# An antibody Fv against zebrafish thioredoxin domain-containing protein 17

A loop proline, set between a threonine and a glutamine, was the most distinctive residue of this site on thioredoxin domain-containing protein 17 from Danio rerio. All structures and binding outcomes here were computed, not measured.

Target sequence: MSKYEEVAVHGYEEFCKAVSDRKGKEIFAYFSGDKDEHGKSWCPDCVKAEPVVRAELPHLPEGTVFIYCQVGDRPYWKDSNNDFKKTLKLTGVPTLLRYGTPQKLVEEECFKADLVRMMFTED

Starting Fv: VH: QVQLQESGPGLVKPSQTLSLTCSFSGFSLNTGSVGVGWIRQPSGKGLEWLAHIFYDDIKVYNPSLKSRLTISKDTSKNQVSLKITSVTAADTAVYFCARLKSSIGKEDSWGQGTLVTVSS VL: DIQMTQSTSSLSASVGDRVTITCRASQSILFLLNWYQQKPGKAVKLLIYWDDILESGVPSRFSGSGSGTDYTLTISSLQQEDFATYFCQQNNWDEQTFGQGTKLEIK

Predicted structure:
């Protein structure tokens, strides 16, 4: 059984603080369109991906951090100059990435369980 | 212990292709979230990153030089190679290779560098 | 692309001084900022990564700090062996950019 830390954040500023508090740790970050009051994201691929990603979380290495980030509402995300696209070079949601590396899964890749597990377990 | 060593031609004529090899020991480029990269330093100037290649064969190039650069690896020989096409005097520099710990984003071990002079 | 600016190219100091070297990024780099030391004839040495994490074997007189776009390297009590050129570097997953360097010279 793996022990990892999960952190849920909303928006770019909270994401930055979560990273700042965990400098030097192995960080996996998942970016999703905001959920409504019923827990459903405006992003259809995000709705499909989340249960797949969550099912693979037990495979995370001991001592890693998983940041679950709601990026903002759909108008914010469609702005090509939003902070996530400018700074993190995100091209779509959902995105699952290893922070500080080129390793990422984008959109439909995030609901392929084999790819998610491979990202979490590959050294 | 981790060691990297650069080798190159020393002298290259303008318009030719510069080929460099980084030979390393103390780690393997087939696991471990690592990469090997190339950085250069013209005389009296700063450091300029050129390219990295990662254990999973992902390659990243300096965008301003990308059309002239090719990086490759031979994991069985613990070697990484860099080619720079169509060289000019501006490519005269000391060339370093370094190990990148990609999960943390640091060059934690550097070679001593090899001088390459582009001269007719 | 992201530019890293070290506005001071050369700095004179004496042994025992507290020295601060600055580095500015053209946009936020989310703490993926490293500091390196270069001496003539020596391999480049990593000092600080992720803004303020000290590399193993580096003396505790070295420290880093910063936020967003503005980063600093501090040497709390300068030693003879600290006279060198210091480079900052941003290292995101798409590209790396070094500052121009700050040469620390003996006064």
């Amino acid at each position: 059984m793996s022990k990892y830390e999960e952190v849920a954040v909303h928006g770019y500023e909270e994401f930055c603080k979560a990273v700042s508090d965990r400098k030097g740790k192995e960080i996996f970050a998942y970016f999703s369109g905001d959920k409504d009051e019923h827990g459903k994201s405006w992003c259809p691929d995000c709705v499909k991906a989340e249960p797949v990603v969550r099912a693979e979380l037990p495979h995370l290495p001991e001592g890693t951090v998983f940041i679950y980030c709601q990026v903002g509402d759909r108008p914010y995300w469609k702005d090509s100059n939003n902070d996530f696209k400018k700074t993190l070079k995100l091209t779509g949601v959902p995105t699952l990435l290893r922070y500080g590396t080129p390793q990422k899964l984008v959109e439909e890749e995030c609901f392929k369980a084999d790819l998610v597990r491979m990202m979490f377990t590959e050294d | 212990q981790v060691q990297l060593q650069e080798s190159g031609p020393g002298l290259v004529k303008p318009s030719q292709t510069l080929s460099l090899t980084c030979s390393f020991s103390g780690f393997s480029l087939n696991t471990g979230s690592v990469g090997v990269g190339w950085i250069r330093q013209p005389s009296g100037k700063g450091l300029e990153w050129l390219a990295h290649i990662f254990y999973d064969d992902i390659k990243v190039y300096n965008p301003s030089l990308k059309s002239r650069l090719t990086i490759s690896k031979d994991t069985s020989k613990n070697q990484v190679s860099l080619k720079i096409t169509s060289v000019t005097a501006a490519d005269t520099a000391v060339y370093f290779c370094a190990r990148l710990k990609s999960s943390i984003g640091k060059e934690d071990s550097w070679g001593q560098g090899t001088l390459v002079t582009v001269s007719s | 692309d992201i530019q890293m600016t070290q506005s001071t190219s050369s700095l004179s100091a004496s042994v025992g001084d507290r020295v601060t070297i600055t580095c500015r990024a053209s946009q936020s780099i989310l703490f993926l900022l490293n500091w390196y030391q270069q001496k003539p004839g020596k391999a480049v040495k990593l000092l600080i990564y992720w803004d303020d994490i000290l590399e193993s074997g580096v003396p505790s007189r070295f420290s880093g700090s910063g936020s967003g776009t503005d980063y600093t390297l501090t040497i709390s009590s300068l030693q003879q062996e600290d006279f060198a050129t210091y480079f900052c570097q941003q290292n995101n997953w798409d590209e790396q950019t070094f500052g121009q360097g700050t040469k620390l010279e003996i006064k």

HC and LC mark the binder's heavy and light chains, and residues with neither label belong to the target. Numbering is sequential along each chain. A script chose each round's replacements and applied them to the parent, the best design so far.

## 1. LC aspartate 51 to leucine

LC Asp51, in CDR-L2, had no assignable contacts because the starting Fv could not be placed reliably on the target. With leucine there, binding was expected to stay as poor as the parent's. The placement remained uncertain, and the replacement was dropped.

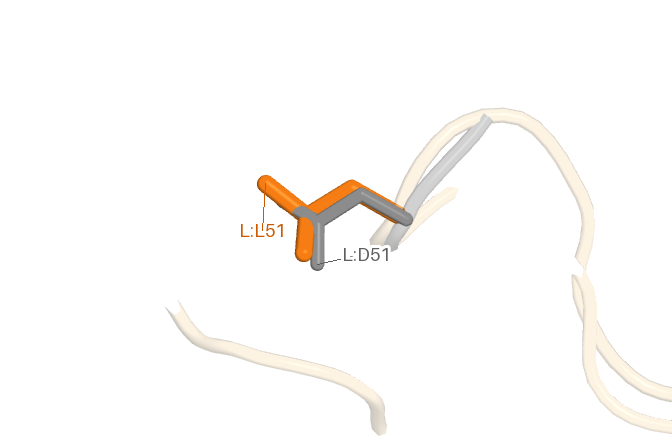
LC aspartate 51 to leucine, with the old binder overlaid on the new pose, the old side chain gray, the new one orange and no target residue (blue in close-ups) near enough to draw. In every panel, a dashed line is a polar contact in that particular model; only those that persist from model to model count as bonds in the text.

## 2. HC tyrosine 55 to glycine, HC serine 102 to glycine, LC tryptophan 93 to phenylalanine, LC aspartate 94 to glutamate

These residues in CDR-H2, H3 and L3 likewise had no known partners. When the binder took on all four replacements, its predicted engagement remained equally poor. No dependable pose emerged, and the parent stood.

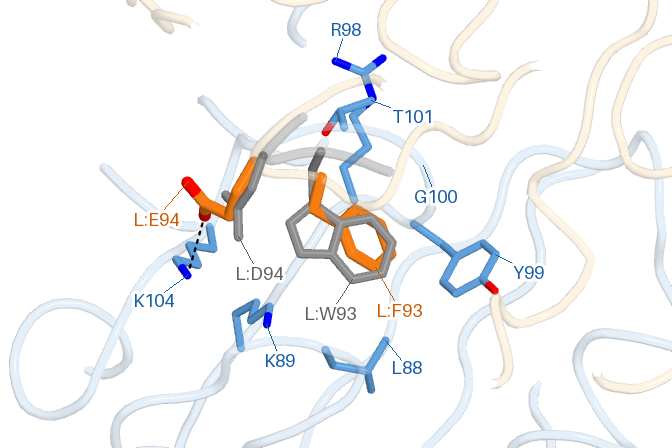
LC tryptophan 93 to phenylalanine and LC aspartate 94 to glutamate, with target Leu88, Lys89 and Tyr99.

## 3. HC valine 60 to leucine, LC tryptophan 93 to phenylalanine

Neither HC Val60 in CDR-H2 nor LC Trp93 in CDR-L3 had defined contacts. Predicted binding with this pair improved greatly, and the variant became the parent.

HC Leu60 rested on Pro102, while LC Phe93 lay against Leu88, Tyr99, Gly100 and Thr101. Both plausibly supplied nonpolar surface that fitted the proline loop. The phenylalanine had not rescued round 2, and leucine was never tried alone, so neither earned sole credit.

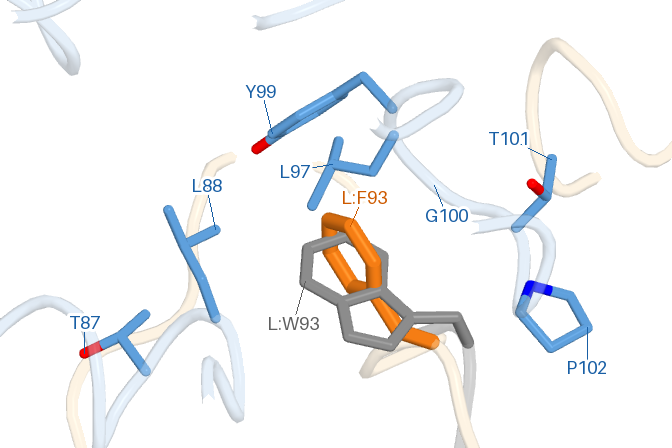
LC tryptophan 93 to phenylalanine, with target Leu88 and Tyr99 through Pro102.

## 4. HC phenylalanine 54 to tyrosine

HC Phe54, in CDR-H2, leaned on Pro102. The replacement's predicted effect on binding was essentially null, and it was not kept.

Tyrosine covered the same proline, suggesting that either ring sufficed. HC Asp56 gained packing against Gln103, while LC Leu30 left Thr87 and LC Trp50 left Gly24 and Ile27.

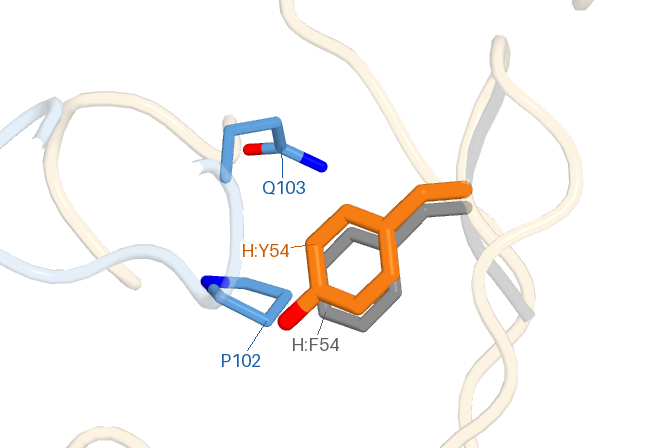
HC phenylalanine 54 to tyrosine, with target Pro102 and Gln103.

## 5. HC phenylalanine 54 to tyrosine, HC serine 103 to glycine, LC phenylalanine 31 to histidine, LC aspartate 94 to glutamate

In the parent, HC Phe54 met Pro102, HC Ser103 in CDR-H3 met Glu26 and Arg98, and LC Phe31 in CDR-L1 met Ser20 and Lys23. LC Asp94 grazed Lys89. With the replacements introduced, predicted affinity rose, and all four were carried forward.

HC Tyr54 and LC His31 kept their predecessors' partners, HC Gly103 only brushed the surface, and LC Glu94 packed against Lys89. Glutamate's longer reach toward that positive charge may have helped, as may histidine's polarity beside serine and lysine. Only the tyrosine had been tried alone, without benefit.

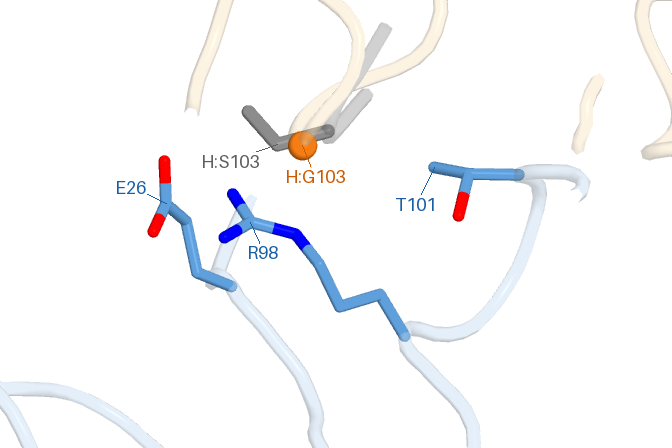
HC serine 103 to glycine, with target Glu26, Arg98 and Thr101.

## 6. HC glycine 32 to tryptophan

HC Gly32, in CDR-H1, shared a backbone-to-backbone hydrogen bond with Glu122. For the tryptophan variant, binding was expected to stay about level with the parent, which was retained.

The indole reached Phe28, Pro61, Arg98, Thr121 and Glu122. However, the backbone bond disappeared, as did contacts including LC Phe93 with Thr101, so gains and losses may have cancelled.

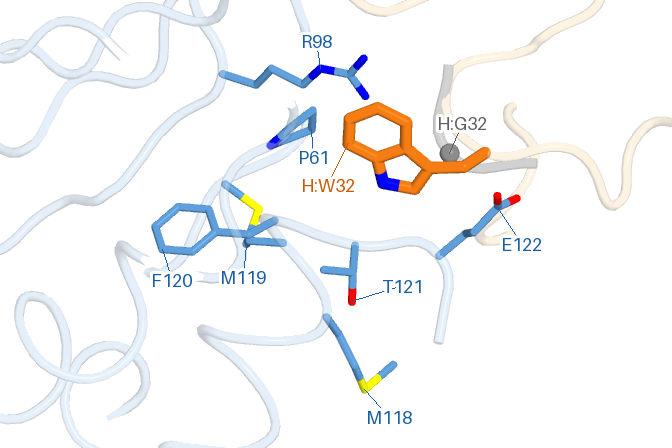
HC glycine 32 to tryptophan, with target Pro61, Arg98, Thr121 and Glu122.

## 7. HC tyrosine 55 to serine

HC Tyr55 lay against Gln103. When the binder took on serine, its modelled engagement was impaired, and the parent stood.

Serine found no lasting partner, and HC Gly32 lost its bond to Glu122. The small side chain probably could not span the gap that the ring had filled.

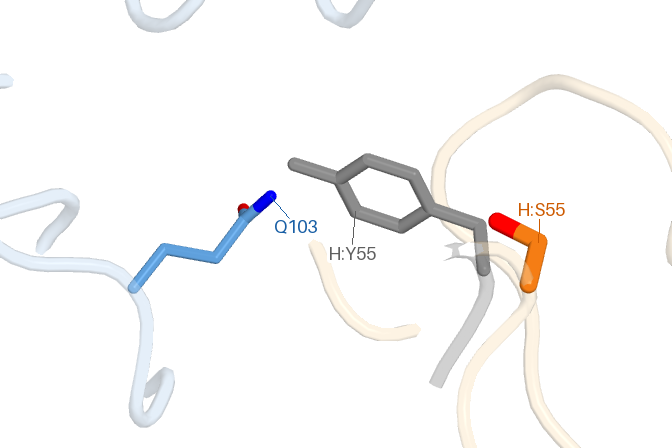
HC tyrosine 55 to serine, with target Gln103.

## 8. HC threonine 31 to lysine, HC isoleucine 58 to arginine

HC Thr31, in CDR-H1, skimmed Glu122 and Asp123, while HC Ile58, in CDR-H2, covered Pro102 and Gln103. Predicted binding with this pair worsened sharply, and both were dropped.

The Fv could no longer be placed reliably. A long, charged arginine may have disrupted packing around the proline, although the lysine could also have been responsible.

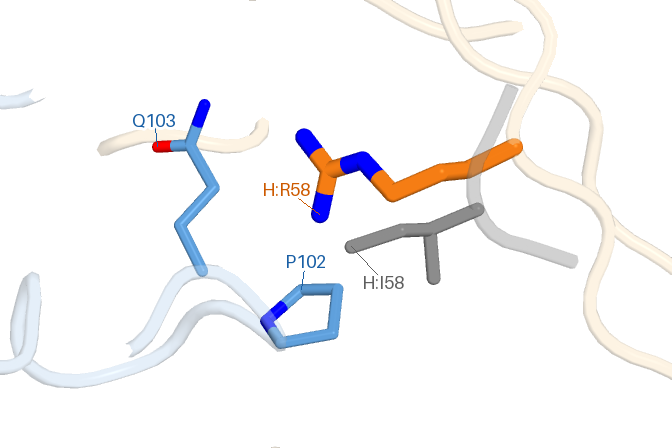
HC isoleucine 58 to arginine, with target Pro102 and Gln103.

## 9. HC threonine 31 to histidine

HC Thr31 had only glancing contact with Glu122 and Asp123. The computed effect on binding was about neutral, leaving the parent unchanged.

Histidine touched the same pair just as lightly. Other HC residues gained contacts with Asp123, apparently offset by losses at Glu122, Gln103 and Lys89.

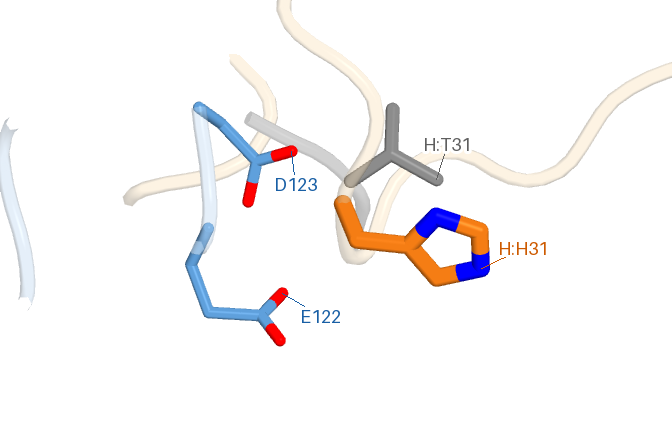
HC threonine 31 to histidine, with target Glu122 and Asp123.

## 10. HC threonine 31 to asparagine, HC aspartate 56 to glutamine

HC Thr31 brushed the target's acidic tail, and HC Asp56, in CDR-H2, packed against Gln103 and hydrogen-bonded to it. With both replacements introduced, predicted affinity fell steeply, and neither was kept.

HC Asn31 settled against the tail and bonded to the Asp123 backbone. HC Gln56 bonded to Glu122 instead of Gln103, which HC Tyr55 also left. The new bonds seemingly did not compensate for disturbing CDR-H2.

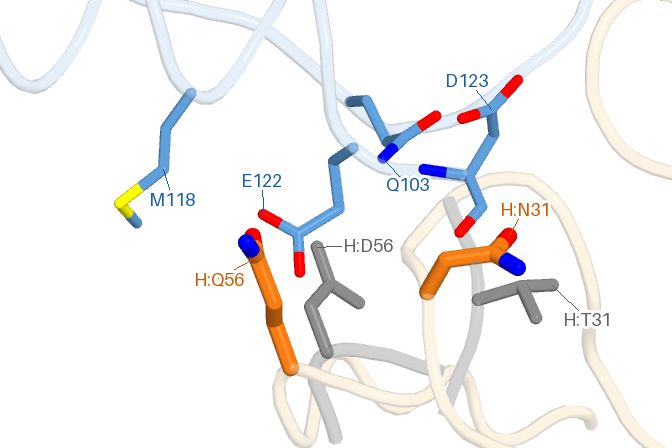
HC threonine 31 to asparagine and HC aspartate 56 to glutamine, with target Gln103, Glu122 and Asp123.

## 11. HC aspartate 56 to serine, HC serine 102 to threonine, HC glycine 103 to valine, LC phenylalanine 93 to aspartate

HC Asp56 held Gln103, HC Ser102 and HC Gly103 grazed the area around Thr101, and LC Phe93 covered Leu88, Gly100 and Thr101. For this variant, binding was expected to decrease greatly, so the parent remained.

No trustworthy pose survived. Putting a charge against nonpolar Leu88 and removing HC Asp56 were plausible causes, but the four effects could not be separated.

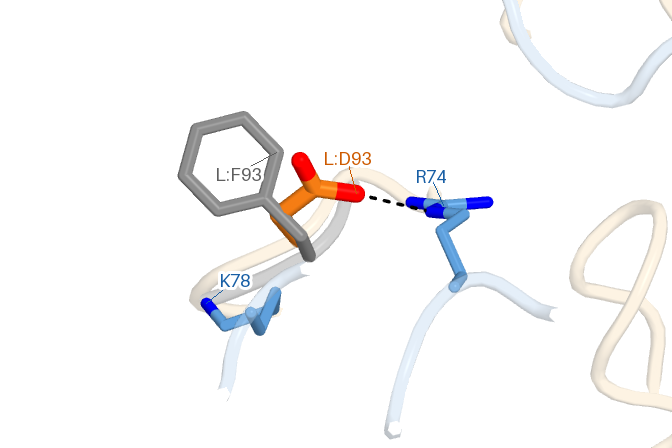
LC phenylalanine 93 to aspartate, with the old binder overlaid on the new pose and target Arg74 and Lys78 drawn.

## 12. HC serine 33 to tryptophan

HC Ser33, in CDR-H1, scarcely reached Arg98 and Glu122. When the binder took on tryptophan, its predicted engagement was enhanced, giving a new parent.

HC Trp33 spread over Glu26, Phe28, Pro61, Arg98, Thr121 and Glu122 and hydrogen-bonded to the Thr121 backbone. The broad indole probably suited this partly nonpolar patch. Round 6 had reached much the same surface, but at the cost of the HC Gly32 backbone bond.

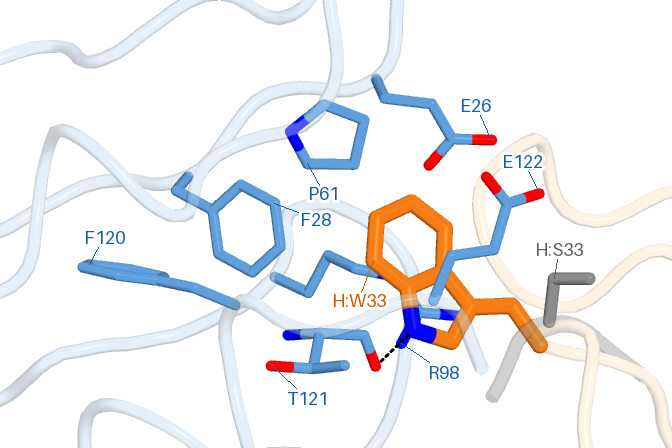
HC serine 33 to tryptophan, with target Glu26, Phe28, Pro61, Arg98 and Thr121.

## 13. HC aspartate 56 to asparagine

HC Asp56 still held Gln103 through packing and a hydrogen bond. Modelled binding with asparagine worsened greatly, and aspartate stayed.

Asparagine kept the hydrogen bond but not the packing, and HC Trp33 shifted from Glu26 and Phe28 toward Gln103 and Met119. Every variant lacking this aspartate fared far worse, suggesting that its charge mattered, although no salt bridge explained why.

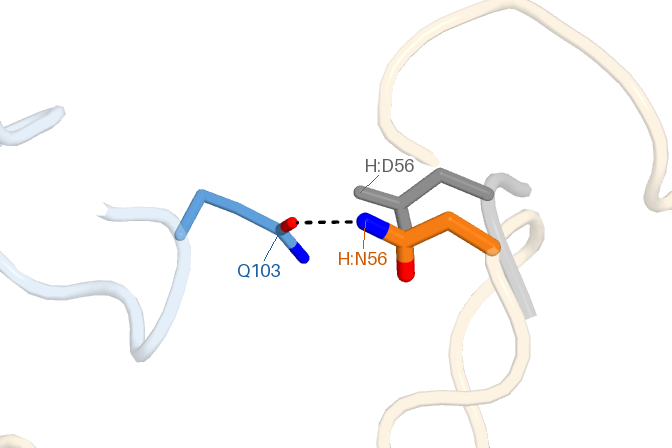
HC aspartate 56 to asparagine, with target Gln103.

## 14. LC serine 28 to leucine

LC Ser28, in CDR-L1, made faint contact with Thr87 on a target helix. The replacement's predicted effect on binding was favorable, and it was kept.

Leucine packed against Thr87, perhaps burying enough nonpolar surface to outweigh a lost hydrogen bond between LC His31 and Ser20.

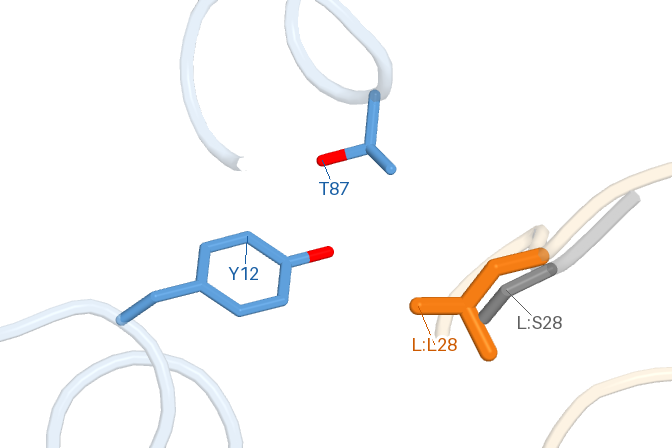
LC serine 28 to leucine, with target Tyr12 and Thr87.

## What the predictions favored

The best design came from round 14: VH: QVQLQESGPGLVKPSQTLSLTCSFSGFSLNTGWVGVGWIRQPSGKGLEWLAHIYYDDIKLYNPSLKSRLTISKDTSKNQVSLKITSVTAADTAVYFCARLKSGIGKEDSWGQGTLVTVSS VL: DIQMTQSTSSLSASVGDRVTITCRASQLILHLLNWYQQKPGKAVKLLIYWDDILESGVPSRFSGSGSGTDYTLTISSLQQEDFATYFCQQNNFEEQTFGQGTKLEIK

It carried HC Trp33, HC Tyr54, HC Leu60, HC Gly103, LC Leu28, LC His31, LC Phe93 and LC Glu94. Its interface was confidently modelled, and its predicted binding was far better than the start's.

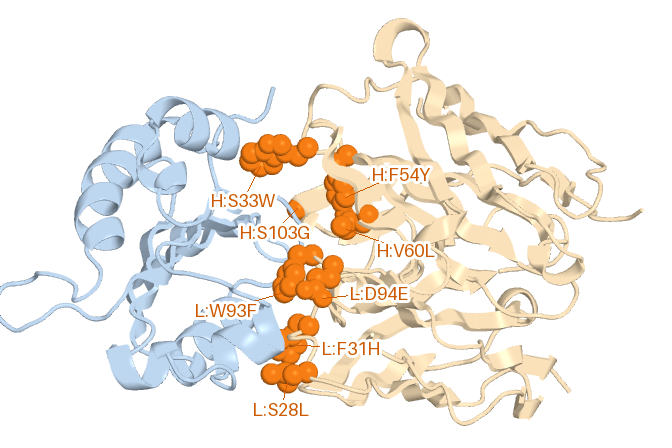
The final complex, with the target pale blue, the binder pale orange and side chains differing from the start as orange spheres.

The predictions favored enclosing the proline loop with an aromatic ring at HC 54, aliphatic side chains at HC 58 and HC 60, and phenylalanine at LC 93. They preferred HC Tyr55 and HC Asp56 beside Gln103, HC Trp33 over Phe28 and Pro61, and LC Leu28 against Thr87. In the final model, LC Trp50 also covered Val19 and Tyr99, while LC Asp51 and LC Asp52 formed salt bridges with Lys23.

The predictions disfavored neutralizing HC Asp56 or shrinking HC Tyr55. On the less certain evidence of combined replacements, they also disfavored charge at HC 58 or LC 93.